The binder covers a broad surface of an Fe2OG dioxygenase domain-containing protein, spanning two exposed strand edges, the N-terminal helical region and neighboring loops.

Target sequence: MMNKLHSGITSYIEHFNFPWFSQWSGYTNIRFNRYSKGQEMGAHCDHIHSMFDGERKGIPILSLLGALNDDYEGGEFIMFDDYEVKLNTGDLILWPSNFLYRHEVKPVTKGERYTYVSWVW

Starting 74-residue minibinder: RDYFEIDLADVDEDELDLITYADILLAAALSDSKSTVVPPDSKGKGVIVFRADAEGTSRVKELAELVEERLDRQ

Predicted complex (target, then binder):
């Protein structure tokens, strides 16, 4: 059942065909988020966090975000300080979990924004 | 900020139906997706969006309703 996130990760690997992208162990617990009016996520990168918990060791290498709806206003997903990634219901975006991939979510101004997120490690 | 997490390595029976339904819906959303490198220049290297079709979109909306219901109970 979790095999479909696995398939998305595999498709990412195949699409970019990086010669040294040969190891990954799985993905983290899936977090389901709701952003209500006025909520945002300031610009950041994901690379700072580590999964040193005794059973899973290493740092995340890919970030995943799935859009569960798009009937809200505001809440724009911005990468690289100036590029809006327009997310439609059902979109899944993957990006490297490092300092080169800054992203943010602008404040939601109407409705509620539902997403899920996870990290490959 | 409202959220919940499901530990996929340790799903209990109360979470099983939500995960099963979520997995089926996510599978449908990904099965016919198109991909786009974002942005299309060198800044976008390593970023990709998989876009659901109309059937996948409809199924993801059902998952969103379950997520909303779960969050409202918290």
């Amino acid at each position: 059942m979790m095999n479909k996130l696995h398939s998305g990760i595999t498709s990412y690997i195949e699409h970019f065909n990086f010669p040294w992208f040969s190891q990954w162990s799985g993905y983290t617990n899936i977090r389901f988020n709701r952003y209500s009016k006025g909520q945002e996520m300031g610009a950041h990168c994901d690379h700072i966090h580590s999964m040193f918990d005794g059973e899973r060791k290493g740092i995340p290498i890919l970030s995943l975000l799935g859009a569960l709806n798009d009937d809200y206003e505001g809440g724009e997903f911005i990468m690289f300080d100036d590029y809006e990634v327009k997310l439609n219901t059902g979109d899944l975006i993957l990006w490297p979990s490092n300092f080169l991939y800054r992203h943010e979510v602008k404040p939601v101004t109407k409705g509620e924004r539902y997403t899920y997120v996870s990290w490959v490690w | 900020r409202d959220y919940f997490e499901i530990d996929l390595a340790d799903v209990d029976e109360d979470e099983l139906d939500l995960i099963t339904y979520a997995d089926i819906l996510l599978a449908a959303a990904l099965s016919d997706s198109k991909s786009t490198v974002v942005p299309p220049d060198s800044k976008g290297k390593g970023v990709i969006v998989f876009r659901a079709d109309a059937e996948g979109t409809s199924r993801v909306k059902e998952l969103a309703e379950l997520v909303e219901e779960r969050l409202d109970r918290q």

All structures and binding outcomes here are computational predictions, not experimental measurements.

## Step 1: Y3D/D72E

The Y3D/D72E variant is predicted to bind about as tightly as the starting design. In the binder's first strand, aspartate trades tyrosine's packing against target R31 for a salt bridge, perhaps an even exchange. In its second helix, E72 preserves the bridge to target R34. Neither mutation is kept.

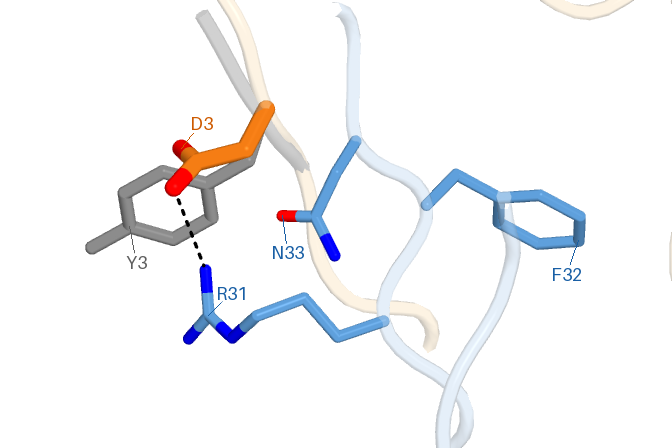
Y3D beside target R31, F32 and N33, with the old side chain gray, the new orange and target residues blue. In every panel, a dashed line is a polar contact in that particular model; the text follows the consensus of the predictions, so the two can differ.

## Step 2: P39V/A64R

Predicted affinity after P39V/A64R stands above that of the running best, and both mutations carry forward. Where binder A64 reaches only target L68, arginine adds N69, Y114 and a salt bridge to D71. Binder loop residue 39 keeps target Y83 but loses F80. The longer reach at 64 plausibly helps, although neither mutation is tested separately.

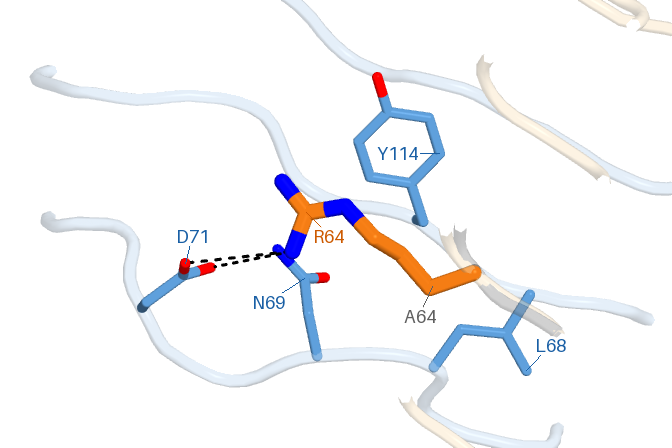
A64R beside target L68, N69, D71 and Y114.

## Step 3: I6F/K43R

The modelled complex bearing I6F/K43R is about as tight as the running best, which stays. Binder F6 retains backbone pairing with target I30 and contact with F32. Binder R43, in a loop, exchanges packing against target Y83 for polar bonds to F80 and D82, without evident net benefit.

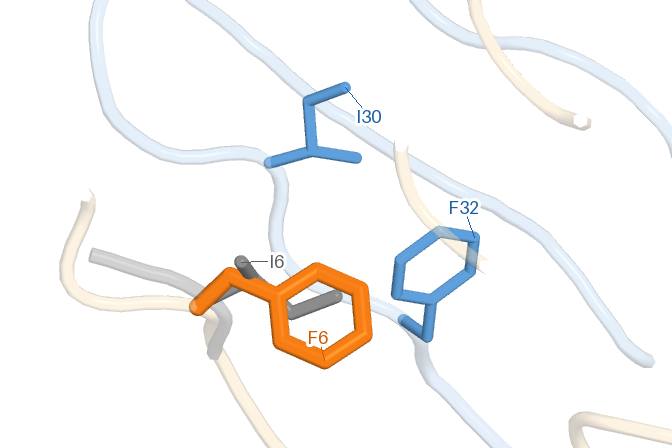
I6F beside target I30 and F32.

## Step 4: L30V/K45M

L30V/K45M is expected to leave complex formation essentially unaffected and is not retained. Valine in the binder's first helix picks up target G8. Binder position 45 bonds to target Y101 through its backbone, which may explain why methionine is tolerated.

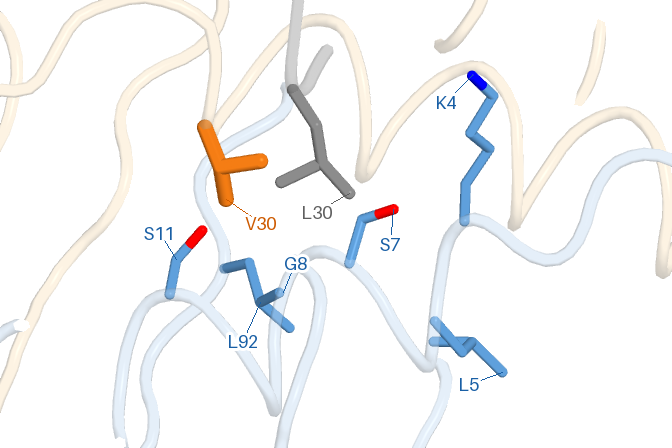
L30V near target K4, G8 and L92.

## Step 5: R64I/D72E

With the running best as the baseline, R64I/D72E raises predicted affinity, and both mutations are adopted. Isoleucine gives up the bridge to target D71 yet still contacts L68, N69 and Y114, suggesting that nonpolar packing matters more here than charge. Binder E72 maintains the pairing with target R34 and may also contribute.

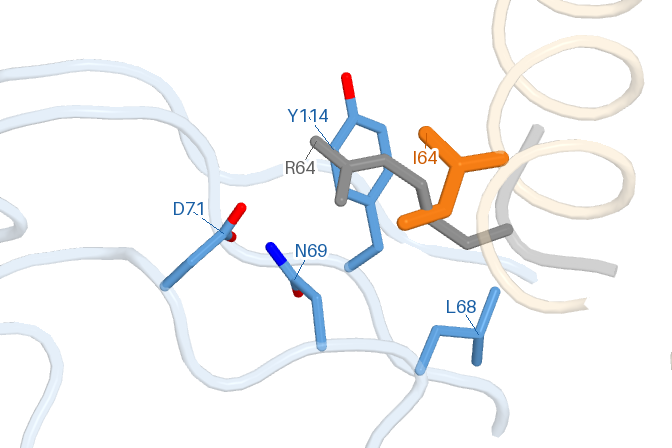
R64I beside target L68, N69, D71 and Y114.

## Step 6: Y3P/F50Y

Y3P/F50Y amounts to a large downgrade in predicted binding and is discarded. The variant cannot be placed reliably, so its contacts are unknown. Proline may distort the strand that holds binder Y3 against target R31 and N33, while the added hydroxyl may fit poorly near target L92 and L94.

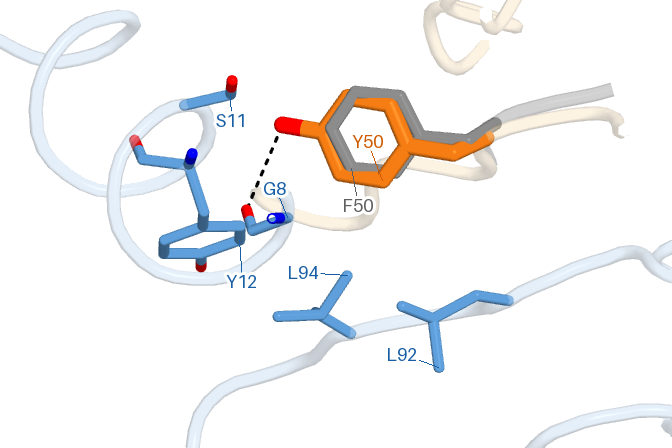
F50Y near target S11, L92 and L94.

## Step 7: F4L/L30G

The F4L/L30G variant is predicted to bind far less tightly than the running best and is dropped. No dependable bound structure emerges. Beforehand, binder F4 lies against target F32, and binder L30 against target K4 and G8. Losing an aromatic ring and placing flexible glycine in a helix could each be costly.

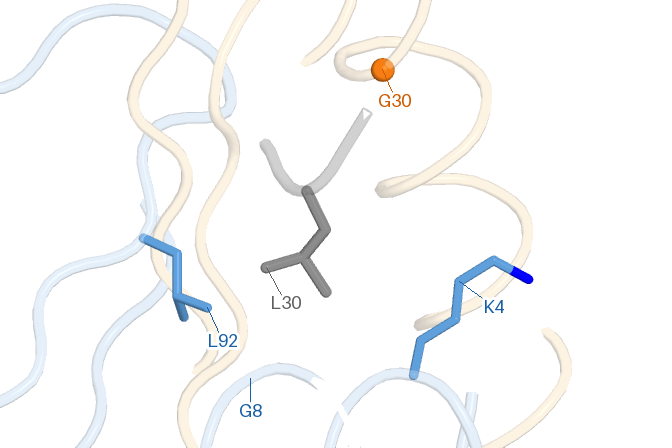
L30G, overlaid on the earlier design's pose, near target K4, G8 and L92.

## Step 8: Y3F/I64A

Computed affinity after Y3F/I64A falls far below that of the running best, which stands. Phenylalanine preserves tyrosine's contacts with target R31 and N33, whereas alanine loses target N69 and Y114, keeping only L68. An underfilled site is the likelier cause, though the missing hydroxyl cannot be excluded.

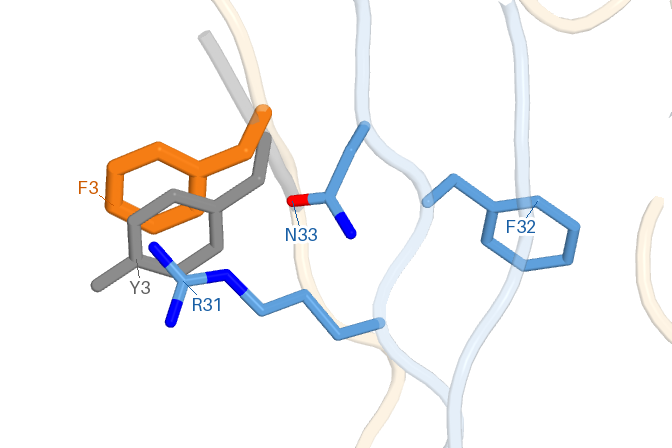
Y3F beside target R31, F32 and N33.

## Step 9: V47A/L63F

The modelled complex bearing V47A/L63F is much looser, and the pair is rejected. Binder V47 nestles among target M79, I93, W95 and Y101; alanine reaches only W95, probably leaving this hydrophobic patch poorly covered. Binder F63 touches target F32 as well as L68, but whether its bulk helps or hurts is unresolved.

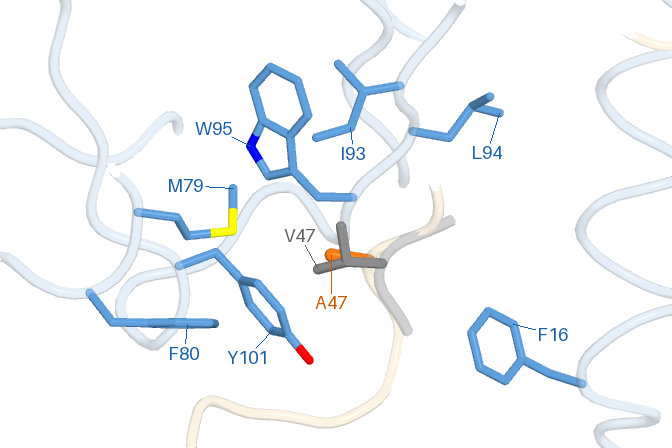
V47A among target M79, I93, W95 and Y101.

## Step 10: E5K/L30K

E5K/L30K is expected to strongly disfavor complex formation and is not kept. Lysine at binder position 5 removes the salt bridge to target R31 and sets a positive charge beside it. Binder K30 loses leucine's contacts with target K4 and G8. Both mutations may suffer from facing basic residues.

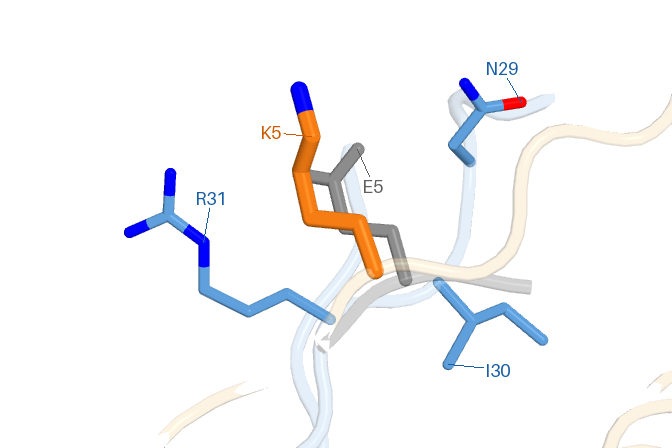
E5K beside target N29, I30 and R31.

## Step 11: R1S/D23L

Relative to the running best, R1S/D23L lowers predicted affinity and is set aside. Serine loses arginine's hydrogen bonds to target N33 and Y35. Leucine touches target L5 but forfeits aspartate's bonds to the target's K4 side chain and M1 backbone. Nonpolar contact apparently does not replace these polar links.

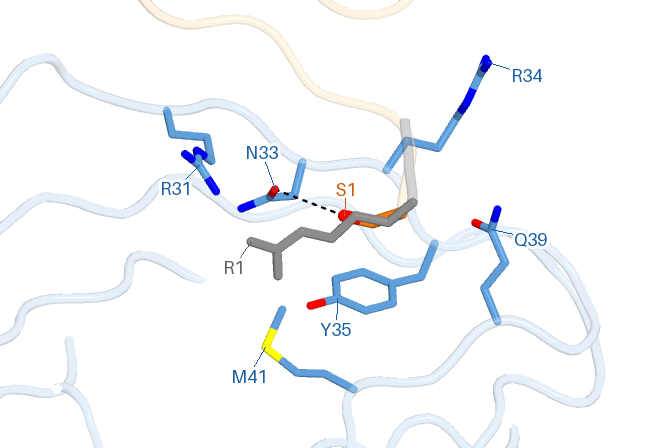
R1S near target R31, N33 and Y35.

## Step 12: E5D/L26N

E5D/L26N represents a major downgrade in computed binding and is discarded. The shorter binder D5 still bridges to target R31 but no longer reaches N29. Asparagine at binder position 26 leaves target L5 and L92 and bonds to the M1 backbone, plausibly sacrificing useful hydrophobic burial.

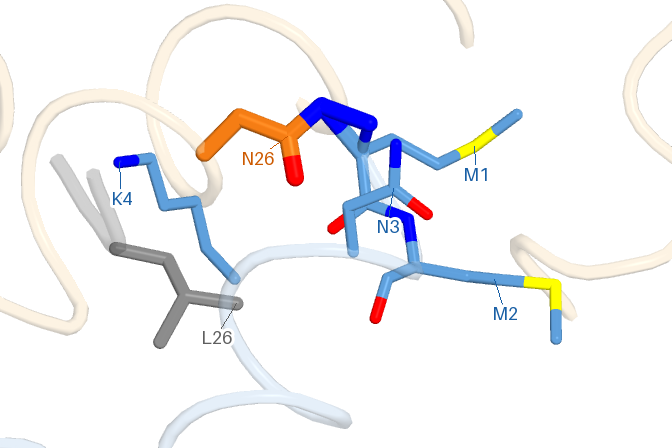
L26N near target M1 and K4, with the old binder overlaid on the new pose.

## Step 13: R1E/A29L

The R1E/A29L variant is predicted to bind much less tightly and is dropped. Glutamate loses the hydrogen bonds to target N33 and Y35 and merely grazes R34. Binder residue 29 only brushes target G90 and L92 before and after, so its contacts offer no explanation.

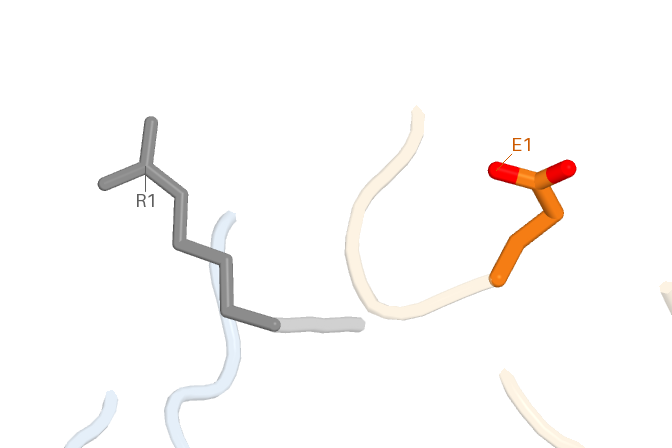
R1E, with the old binder overlaid on the new pose and no target residue near enough to draw.

## Step 14: Y3S/I64R

Predicted affinity after Y3S/I64R stands far below that of the running best, which remains. Serine replaces ring packing against target R31 with a hydrogen bond, and arginine restores the bridge to target D71. These polar gains seem a poor exchange for tyrosine and isoleucine, although step 1 tolerates losing the ring.

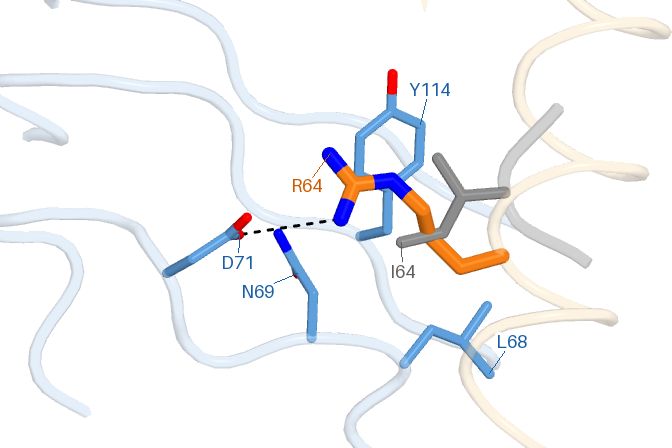
I64R beside target L68, N69, D71 and Y114.

## Step 15: D23L/F50Y

The modelled complex bearing D23L/F50Y is far looser, and neither mutation is retained. The binder shifts, and its L23 lacks the links to target M1 and K4. Binder Y50 keeps backbone pairing with target L92 but loses packing against S11 and L92, consistent with a poorly accommodated hydroxyl.

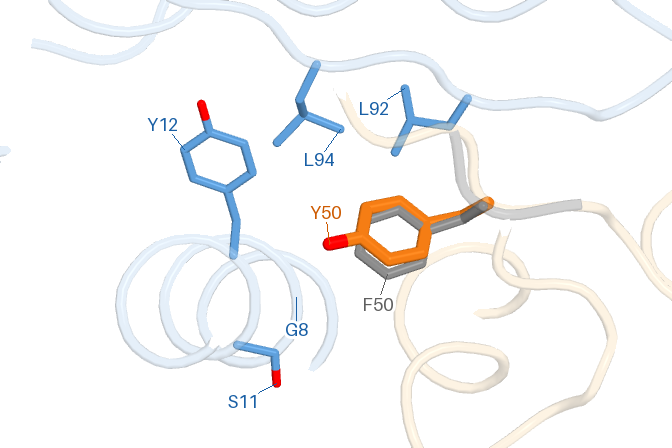
F50Y among target G8, S11, Y12, L92 and L94.

## Step 16: F50L/L71A

F50L/L71A is expected to disfavor complex formation markedly and is rejected. Binder L50 keeps phenylalanine's partners and adds target G8, so its contacts do not explain the decline. Binder A71 loses leucine's packing against target R34. That loss, or reduced bulk at 50, could be responsible.

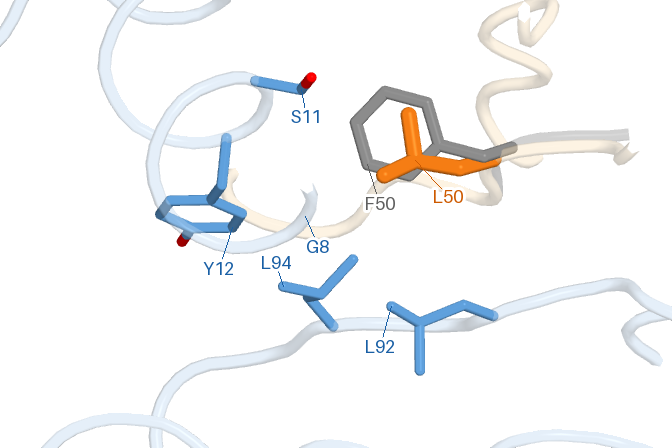
F50L among target G8, S11, L92 and L94.

## Step 17: I6R/V47M

Against the running best, I6R/V47M sharply lowers predicted affinity and is not adopted. Arginine loses isoleucine's backbone pairing with target I30 and packing against F32, suggesting a frayed strand. Methionine stays on the hydrophobic patch, exchanging target Y101 for V85.

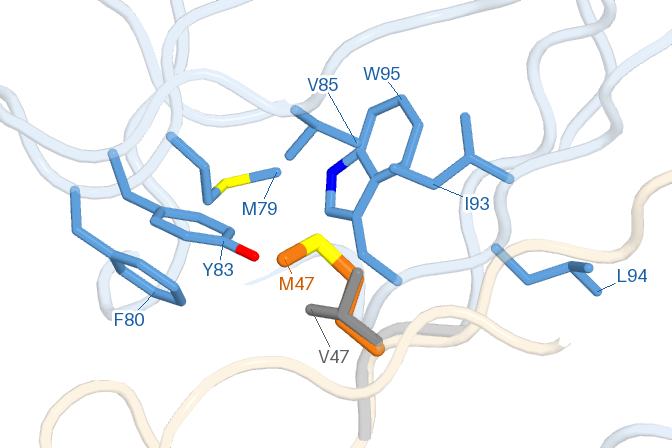
V47M among target M79, V85, I93 and W95.

## Step 18: F4H/V60S

F4H/V60S is a large downgrade in predicted binding and is discarded. Binder residue 4 leaves target F32 and takes over binder D2's backbone pairing with target R34, suggesting a slipped strand register. Binder S60, smaller and more polar than valine, retains target L68 but loses T89.

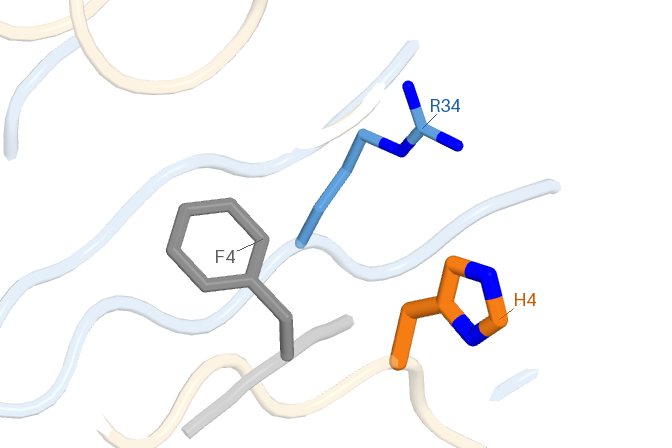
F4H beside target R34, with the old binder overlaid on the new pose.

## Overall best design

The best design comes from step 5 and carries P39V/A64I/D72E. It is predicted to bind far better than the start, with a confidently modelled interface.

Final sequence: RDYFEIDLADVDEDELDLITYADILLAAALSDSKSTVVVPDSKGKGVIVFRADAEGTSRVKELIELVEERLERQ

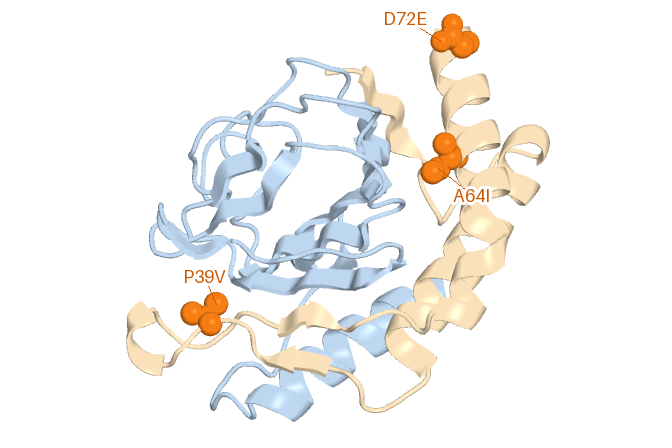
The final complex, with the target pale blue, the binder pale orange and side chains that differ from the start as orange spheres.

Because mutations come in pairs, individual preferences are inferred. The predictions favor a binder that pairs with both strand edges: binder positions 2, 4 and 6 with target R34, F32 and I30, and binder positions 48 and 50 with target L94 and L92. Around these, they favor phenylalanine at binder positions 4 and 50 and hydrophobic side chains at 6, 26, 30, 47, 60 and 71, with isoleucine at 64 spanning target L68, N69 and Y114.

The favored polar links join binder R1 to target N33 and Y35, and acidic binder residues 5, 23 and 72 to target R31, K4 and R34, respectively. In the binder, the predictions argue against alanine at 47, 64 or 71, polar replacements at the hydrophobic positions, tyrosine at 50, lysine at 5 or 30, and proline or glycine that could unsettle a contacting strand or helix.